Biochemist: The target is small ribosomal subunit protein uS19c, with this sequence: MTRSLGKGPFVANHLLKEIEILNFGGSEEVVVTWSRASTIVPVMIGHTIAIHNGREHLPIYITDRMVGHKLGEFAPTRTFRGHARNDKKSRR

The starting design is an antibody Fv: VH: EVTLKESGPALVKPTQTLTLTCTFSGFSLSAKGVIVGWIRQPPGKALEWLANILSSDSKYYNPSLKNRLTISKDTSKNQVVLTMTNMDPVDTATYYCARSEGVNLGVWGQGTMVTVSS VL: DIQMTQSPSSLSASVGDRVTITCLASEDIYLDLAWYQQKPGKAPKLLIYAADDLHSGVPSRFSGSGSGTDYTLTISSLQPEDFATYYCQQTLILSFTFGGGTKVEIK

The two are predicted to dock like this:
Amino acid sequence: MTRSLGKGPFVANHLLKEIEILNFGGSEEVVVTWSRASTIVPVMIGHTIAIHNGREHLPIYITDRMVGHKLGEFAPTRTFRGHARNDKKSRR
Amino acid sequence: EVTLKESGPALVKPTQTLTLTCTFSGFSLSAKGVIVGWIRQPPGKALEWLANILSSDSKYYNPSLKNRLTISKDTSKNQVVLTMTNMDPVDTATYYCARSEGVNLGVWGQGTMVTVSS
Amino acid sequence: DIQMTQSPSSLSASVGDRVTITCLASEDIYLDLAWYQQKPGKAPKLLIYAADDLHSGVPSRFSGSGSGTDYTLTISSLQPEDFATYYCQQTLILSFTFGGGTKVEIK
């Protein structure tokens, strides 16, 4: 929810700066970030971004269909929920 | 035209370290977007991904094996090297290297069979 | 950590049959799925990427479909040369995972 009318998508400043530097220099270094709340914007397409999921950084290749989604959607956190008898993805 | 070829020992004794080399032609490890990976397949069993190395030199390993695996590249020799420590008979497999087309493994080597026994 | 579950593990079919193979991901993979064909003694060959895009040179009888966590490979009219084992693979996270494979046998 994070986006309101009249405002652009949230993108962490350091993440956007790093992407812009890579685009300007033509480099394909992997961008490492903890900013799960950042929205994927077109300038990120074609980069590999390693997104923290609470334990490690998962490397995701950014495609154009991902634009508008948040980075964290592609690196779900590993939340341990009560217990015991959990059938899967209900680890909501 | 892109080609890859795996090389290394056909026979390894338990506890030894396996070193495999992927030698390639038709592309550069410095080229943008290149991924070279290692995949193994025990006889009659499924494919198992081992490791990737990216053109940026970032490295990713199968979590269940990461304590035993090291991947590296030598751009001047057009080689990617995989080292796997403490080999065991269950590691007997055909070992493949492969190069990405985008994020998909579009070009594979022929594979090299590694047997682990005393 | 994305687990890929293929079904069935094996199947038998006659030449000309329509064959479907399914692949279930443990979490949404956003169409980042590839299918491979492997014949005995050979390296795998890429058939389909991005869930439904045919790789160059792949016959049109092969098709892919699906979204979210559920994906399917279809062979519309099975040919004798399609005897092989088929693997799915998620390509969302560059720490790749493969499905367990589906062996297709021709009756």

How does it sit on the target?

Structural biologist: Every structure and binding effect we discuss is a prediction, and none is measured. H: and L: mark the antibody's heavy and light chains, each numbered sequentially, while target residues have no prefix.

In CDR-L3, L:L92 and L:I93 lie against I60, and L:L94 contacts T48 and P59, forming a backbone-to-backbone hydrogen bond with the latter. In CDR-L1, L:Y30 meets R65, E73 and F74, L:L31 rests on R65, and L:D32 forms a salt bridge with that arginine. From the heavy chain, H:K32 and H:G33 engage E28, H:Y60 touches P59, and H:V103 sits against Y61.

Biochemist: What happens with K to Y at position H:32, together with Y to W at position H:60?

Structural biologist: The pair is predicted to impair binding, so the starting design remains the running best. The lysine lies against E28 and the tyrosine against P59. With bulkier aromatics at both sites, the mutant has no reliable pose, and neither mutation can be blamed alone.

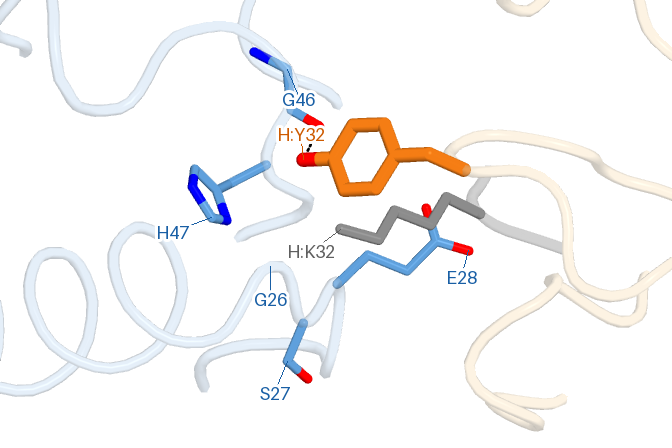
K to Y at position H:32 near G26, S27 and E28, with the old side chain gray, the new one orange and target residues blue. Dashes in these pictures mark polar contacts in a single prediction; the description keeps to bonds found in a majority of the models.

Biochemist: And L to E at position L:92?

Structural biologist: That is computed to be strongly unfavorable. The leucine makes a nonpolar contact with I60, and the glutamate mutant cannot be placed with confidence. Burying a charge against that hydrophobic side chain is probably costly.

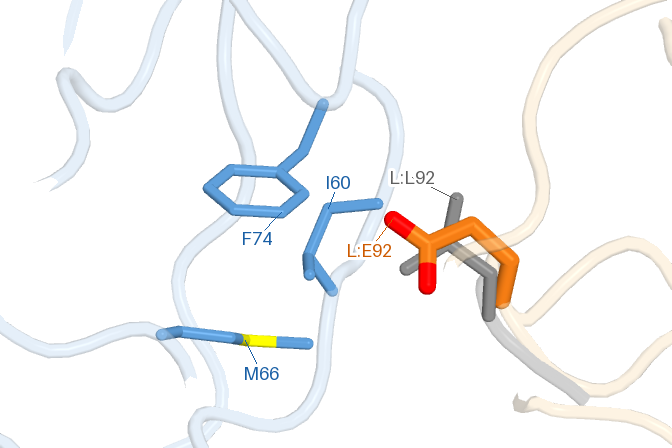
L to E at position L:92, overlaid on the earlier design's pose, with I60, M66 and F74.

Biochemist: What about V to P at position H:103?

Structural biologist: It is predicted to be beneficial and becomes the running best. Proline keeps valine's contact with Y61, while H:L54 now reaches T48, H:S55 lies against E28, and L:L92 meets F74. Its ring restricts the backbone, which may shape CDR-H3 so that other loops settle closer.

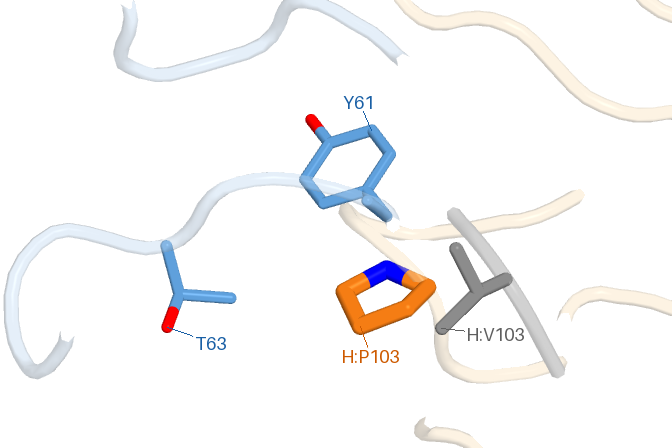
V to P at position H:103, with Y61 and T63.

Biochemist: How does L to F at position L:94 fare?

Structural biologist: It is predicted to be highly damaging. In the running best, this leucine fits among T48, P59 and Y61 while its backbone bonds to P59. Phenylalanine leaves the binding arrangement uncertain, perhaps because a broad, rigid ring cannot fit without disturbing that bond.

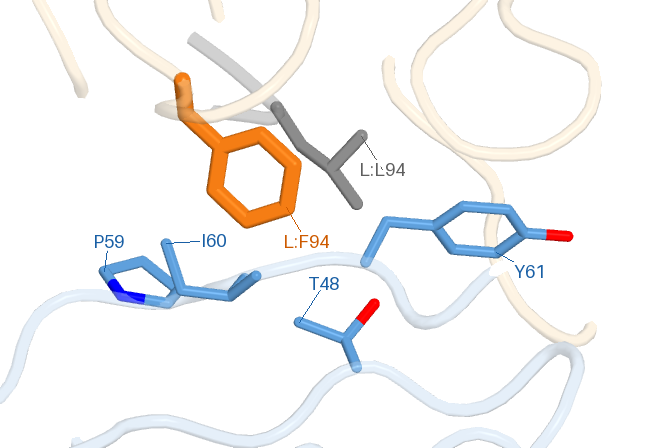
L to F at position L:94, with T48, P59, I60 and Y61.

Biochemist: What does P to Y at position H:103 do?

Structural biologist: The predicted effect is strongly negative, so proline stays. Its contact with Y61 gives way to a complex too uncertain to interpret. Since valine and proline both fit here, I suspect the site has room only for a compact residue.

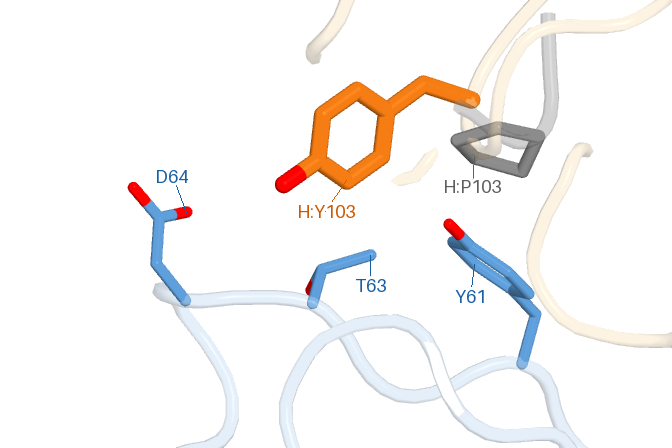
P to Y at position H:103, with Y61, T63 and D64.

Biochemist: And next door, G to L at position H:102?

Structural biologist: That is predicted to impair binding severely. The glycine only grazes Y61, and no dependable pose emerges with leucine. Glycine may matter for the space it leaves or the backbone angles it allows.

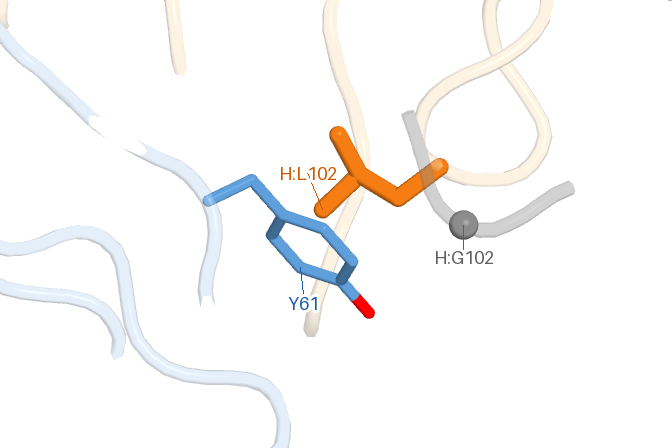
G to L at position H:102, beside Y61.

Biochemist: What about D to W at position L:53?

Structural biologist: It is computed to be unfavorable. In the running best, this CDR-L2 aspartate forms a salt bridge with R65. The mutant's placement is unclear, but tryptophan cannot supply the negative charge, which plausibly explains the loss.

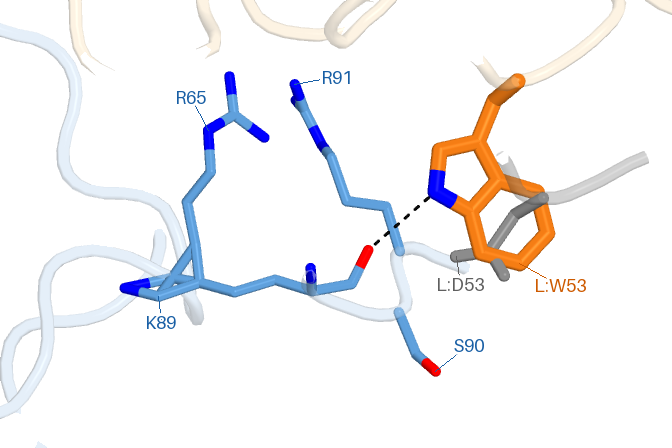
D to W at position L:53, with R65, K89, S90 and R91.

Biochemist: Suppose S to T at position H:30 comes with S to H at position H:55?

Structural biologist: Together they are predicted to be strongly deleterious. H:S30 merely brushes E28, whereas H:S55 sits against it and forms a hydrogen bond. The mutant has no trustworthy pose. Histidine may be too large for that polar contact, although the two mutations cannot be separated.

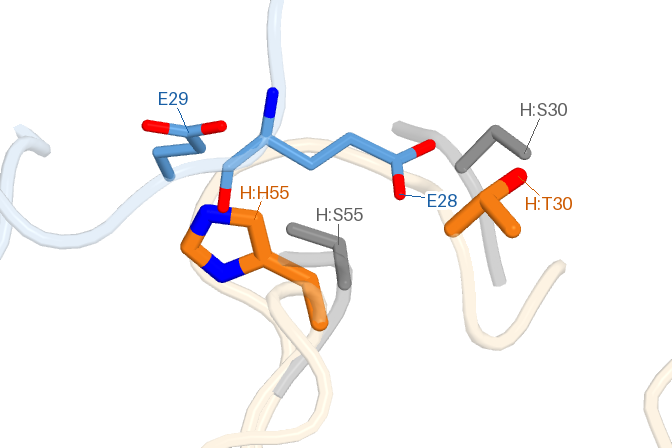
S to H at position H:55 and S to T at position H:30, with E28 and E29.

Biochemist: How about P to F at position H:103?

Structural biologist: It is predicted to be very damaging. Proline rests on Y61, while the phenylalanine mutant cannot be positioned reliably. The resemblance to tyrosine suggests that the trouble is aromatic bulk, with or without a hydroxyl.

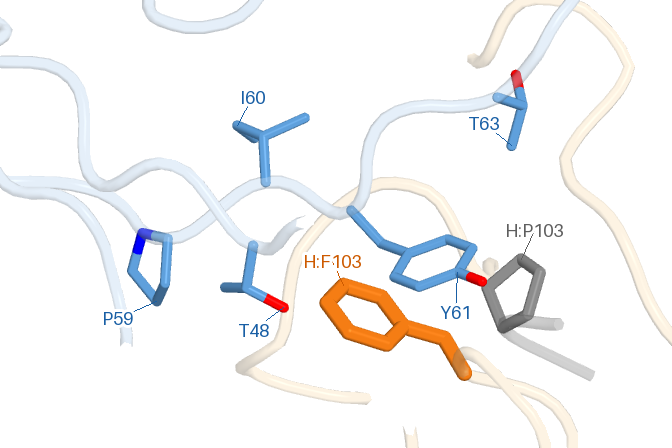
P to F at position H:103, with T48, P59, I60, Y61 and T63.

Biochemist: What follows from Y to D at position L:30?

Structural biologist: The predicted effect is large and negative. Tyrosine lies against F74 and hydrogen-bonds to the E73 backbone, and with aspartate the pose is unresolved. A short, charged side chain is probably a poor partner for the F74 ring.

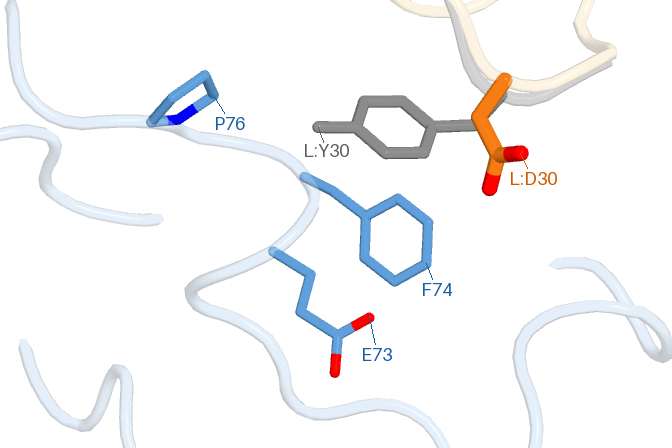
Y to D at position L:30, overlaid on the earlier design's pose, with E73, F74 and P76.

Biochemist: And Y to F at position L:30?

Structural biologist: This is predicted to improve binding, and it joins H:P103 in the running best. The ring stays against F74, the bond to E73 disappears, and the residue's backbone bonds to R65. Elsewhere, H:S55 loses its hydrogen bond to E28. I infer that the ring matters here and the hydroxyl is dispensable.

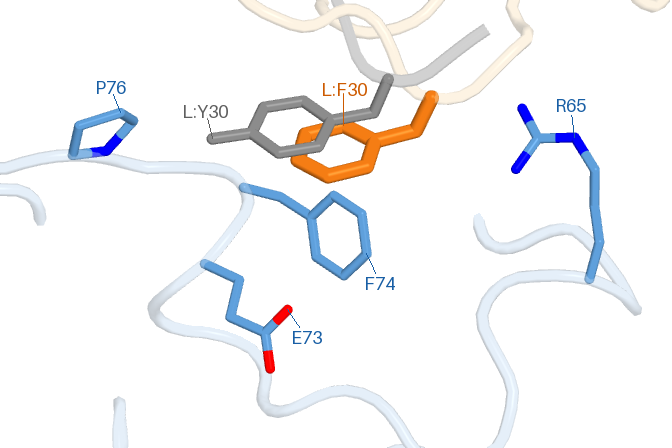
Y to F at position L:30, with R65, E73, F74 and P76.

Biochemist: What about G to Y at position H:33 with F to V at position L:30?

Structural biologist: The combination is computed to be highly unfavorable. Beforehand, the glycine backbone bonds to E28 and the phenylalanine contacts F74; afterward, no arrangement is convincing. Crowding near E28, losing the ring at F74, or both could be responsible.

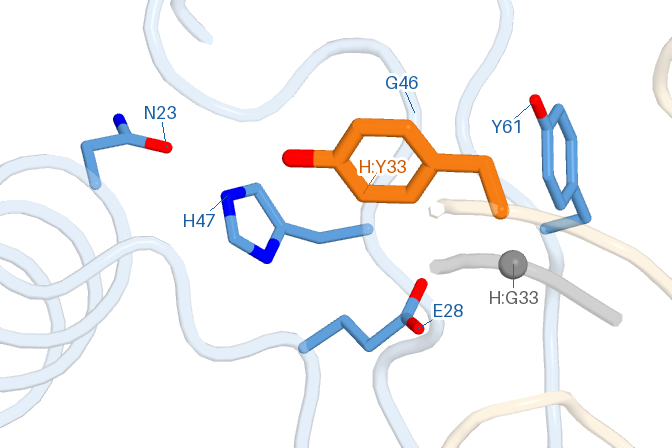
G to Y at position H:33, with N23, E28, G46, H47 and Y61.

Biochemist: What does L to S at position L:94 do?

Structural biologist: It is predicted to be severely deleterious. Leucine contacts T48 and P59, and the serine mutant has no well-defined pose. Serine could in principle keep the backbone bond to P59, so the side chain seems important. Taken with phenylalanine, this suggests a need for leucine's size and shape.

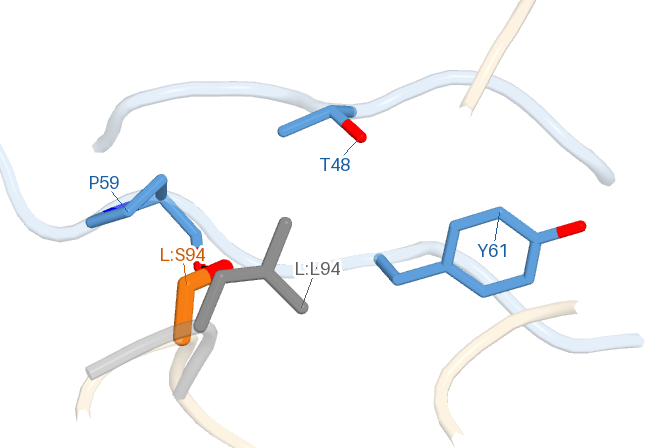
L to S at position L:94, with T48, P59 and Y61.

Biochemist: How does E to R at position L:27 fare?

Structural biologist: It is predicted to be advantageous and is carried into the running best. Glutamate scarcely reaches P76, but arginine lies against it and hydrogen-bonds to the F74 backbone. A long side chain that donates hydrogen bonds likely suits this edge of the site, even though H:S55 stops pressing against E28 and L:L92 leaves F74.

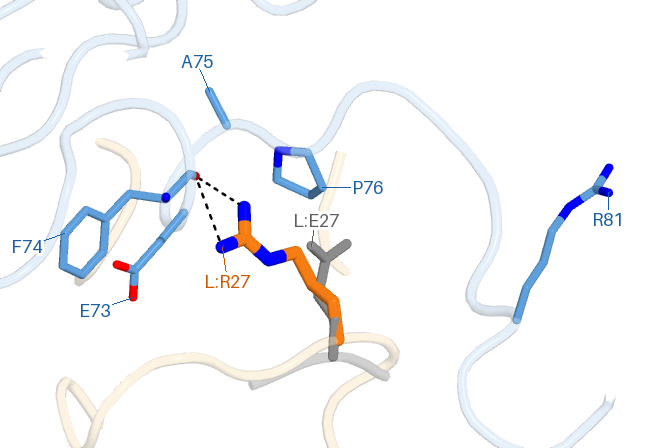
E to R at position L:27, with E73, F74, A75 and P76.

Biochemist: And F to Q at position L:30?

Structural biologist: The predicted effect is negative, so phenylalanine stays. Glutamine still touches F74, and contacts appear between H:S55 and E28, H:P103 and T63, and L:L92 and F74. Those changes do not explain the decline, though a polar amide may match F74 less well than a ring.

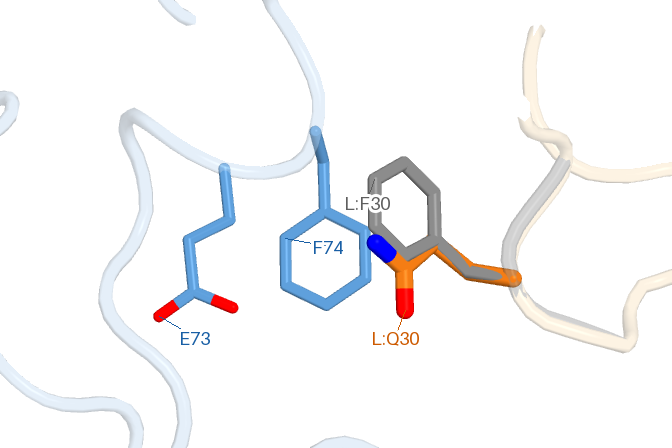
F to Q at position L:30, with the earlier binder overlaid on the new pose, beside E73 and F74.

Biochemist: What about S to P at position L:95?

Structural biologist: It is predicted to impair binding greatly. Neither residue touches the target consistently, and L:L92 even gains a backbone-to-backbone bond with Y61, so the contacts offer no explanation. Proline might strain CDR-L3, but that is conjecture.

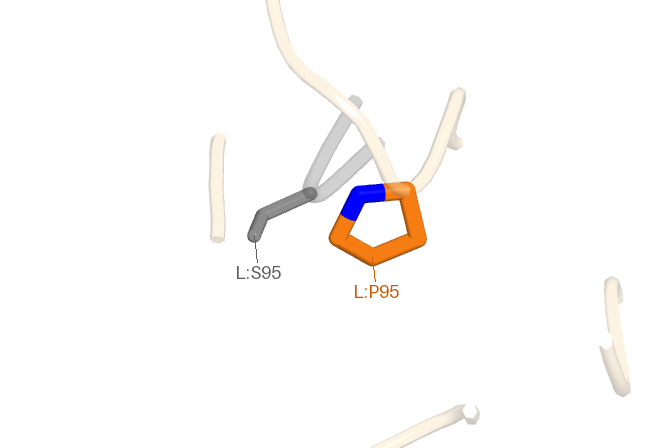
S to P at position L:95, with no target residue close enough to show.

Biochemist: And G to A at position H:106 together with S to L at position L:95?

Structural biologist: The pair is computed to be favorable, and both enter the running best. Leucine reaches P59, where serine has no stable contact, while position H:106 has no steady hold on the target either way. L:F30 also gains H69, and L:L92 regains F74. Added nonpolar contact at P59 is a plausible cause, but alanine could contribute indirectly, and no mutant separates them.

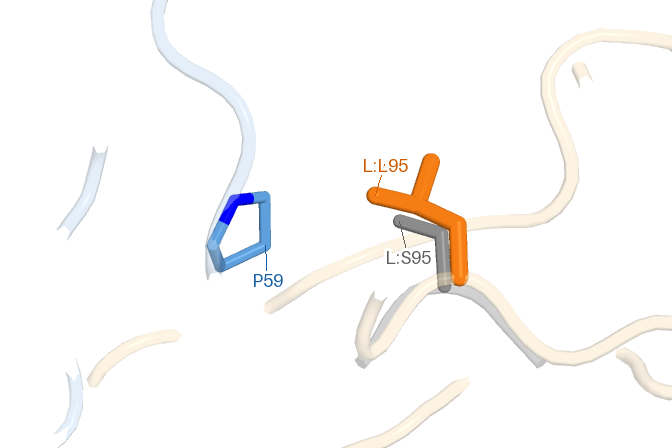
S to L at position L:95, beside P59.

Biochemist: Which design is best overall?

Structural biologist: That mutant is, with this sequence: VH: EVTLKESGPALVKPTQTLTLTCTFSGFSLSAKGVIVGWIRQPPGKALEWLANILSSDSKYYNPSLKNRLTISKDTSKNQVVLTMTNMDPVDTATYYCARSEGPNLAVWGQGTMVTVSS VL: DIQMTQSPSSLSASVGDRVTITCLASRDIFLDLAWYQQKPGKAPKLLIYAADDLHSGVPSRFSGSGSGTDYTLTISSLQPEDFATYYCQQTLILLFTFGGGTKVEIK

It differs from the start by H:P103, H:A106, L:R27, L:F30 and L:L95. Together these are predicted to improve binding greatly, and the interface is modelled with confidence.

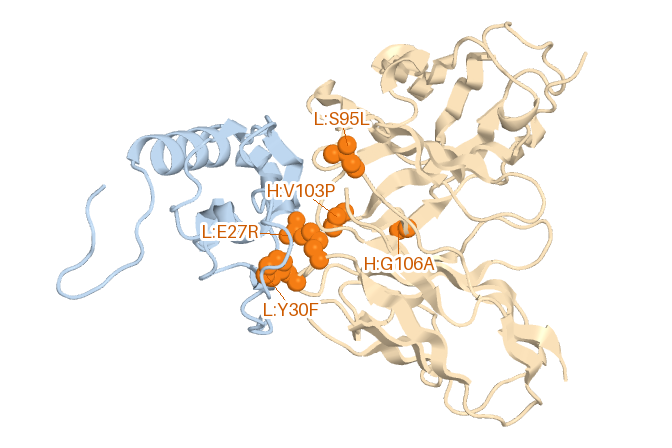
The whole final complex, with the target pale blue, the binder pale orange and side chains that differ from the start as orange spheres.

Biochemist: So what does this target want from a binder?

Structural biologist: The predictions favor closely fitting nonpolar residues over the strand surface of T48, P59, I60 and Y61. That means aliphatic side chains from L:92 through L:95, the backbone bond from L:94 to P59, and a compact proline at H:103 beside glycine at H:102. Near F74 and P76, they favor phenylalanine at L:30 and arginine at L:27, which bonds to the E73 and F74 backbones in the final model. They also favor keeping aspartates at L:32 and L:53 near R65, and small residues at H:33 and H:55 that hydrogen-bond to E28, although the mutations at those two heavy-chain sites come only in pairs.

They argue against aromatic bulk at H:103, leucine at H:102, tryptophan at L:53, a negative charge at L:92, losing the ring at L:30, a much larger or smaller residue at L:94, and proline at L:95.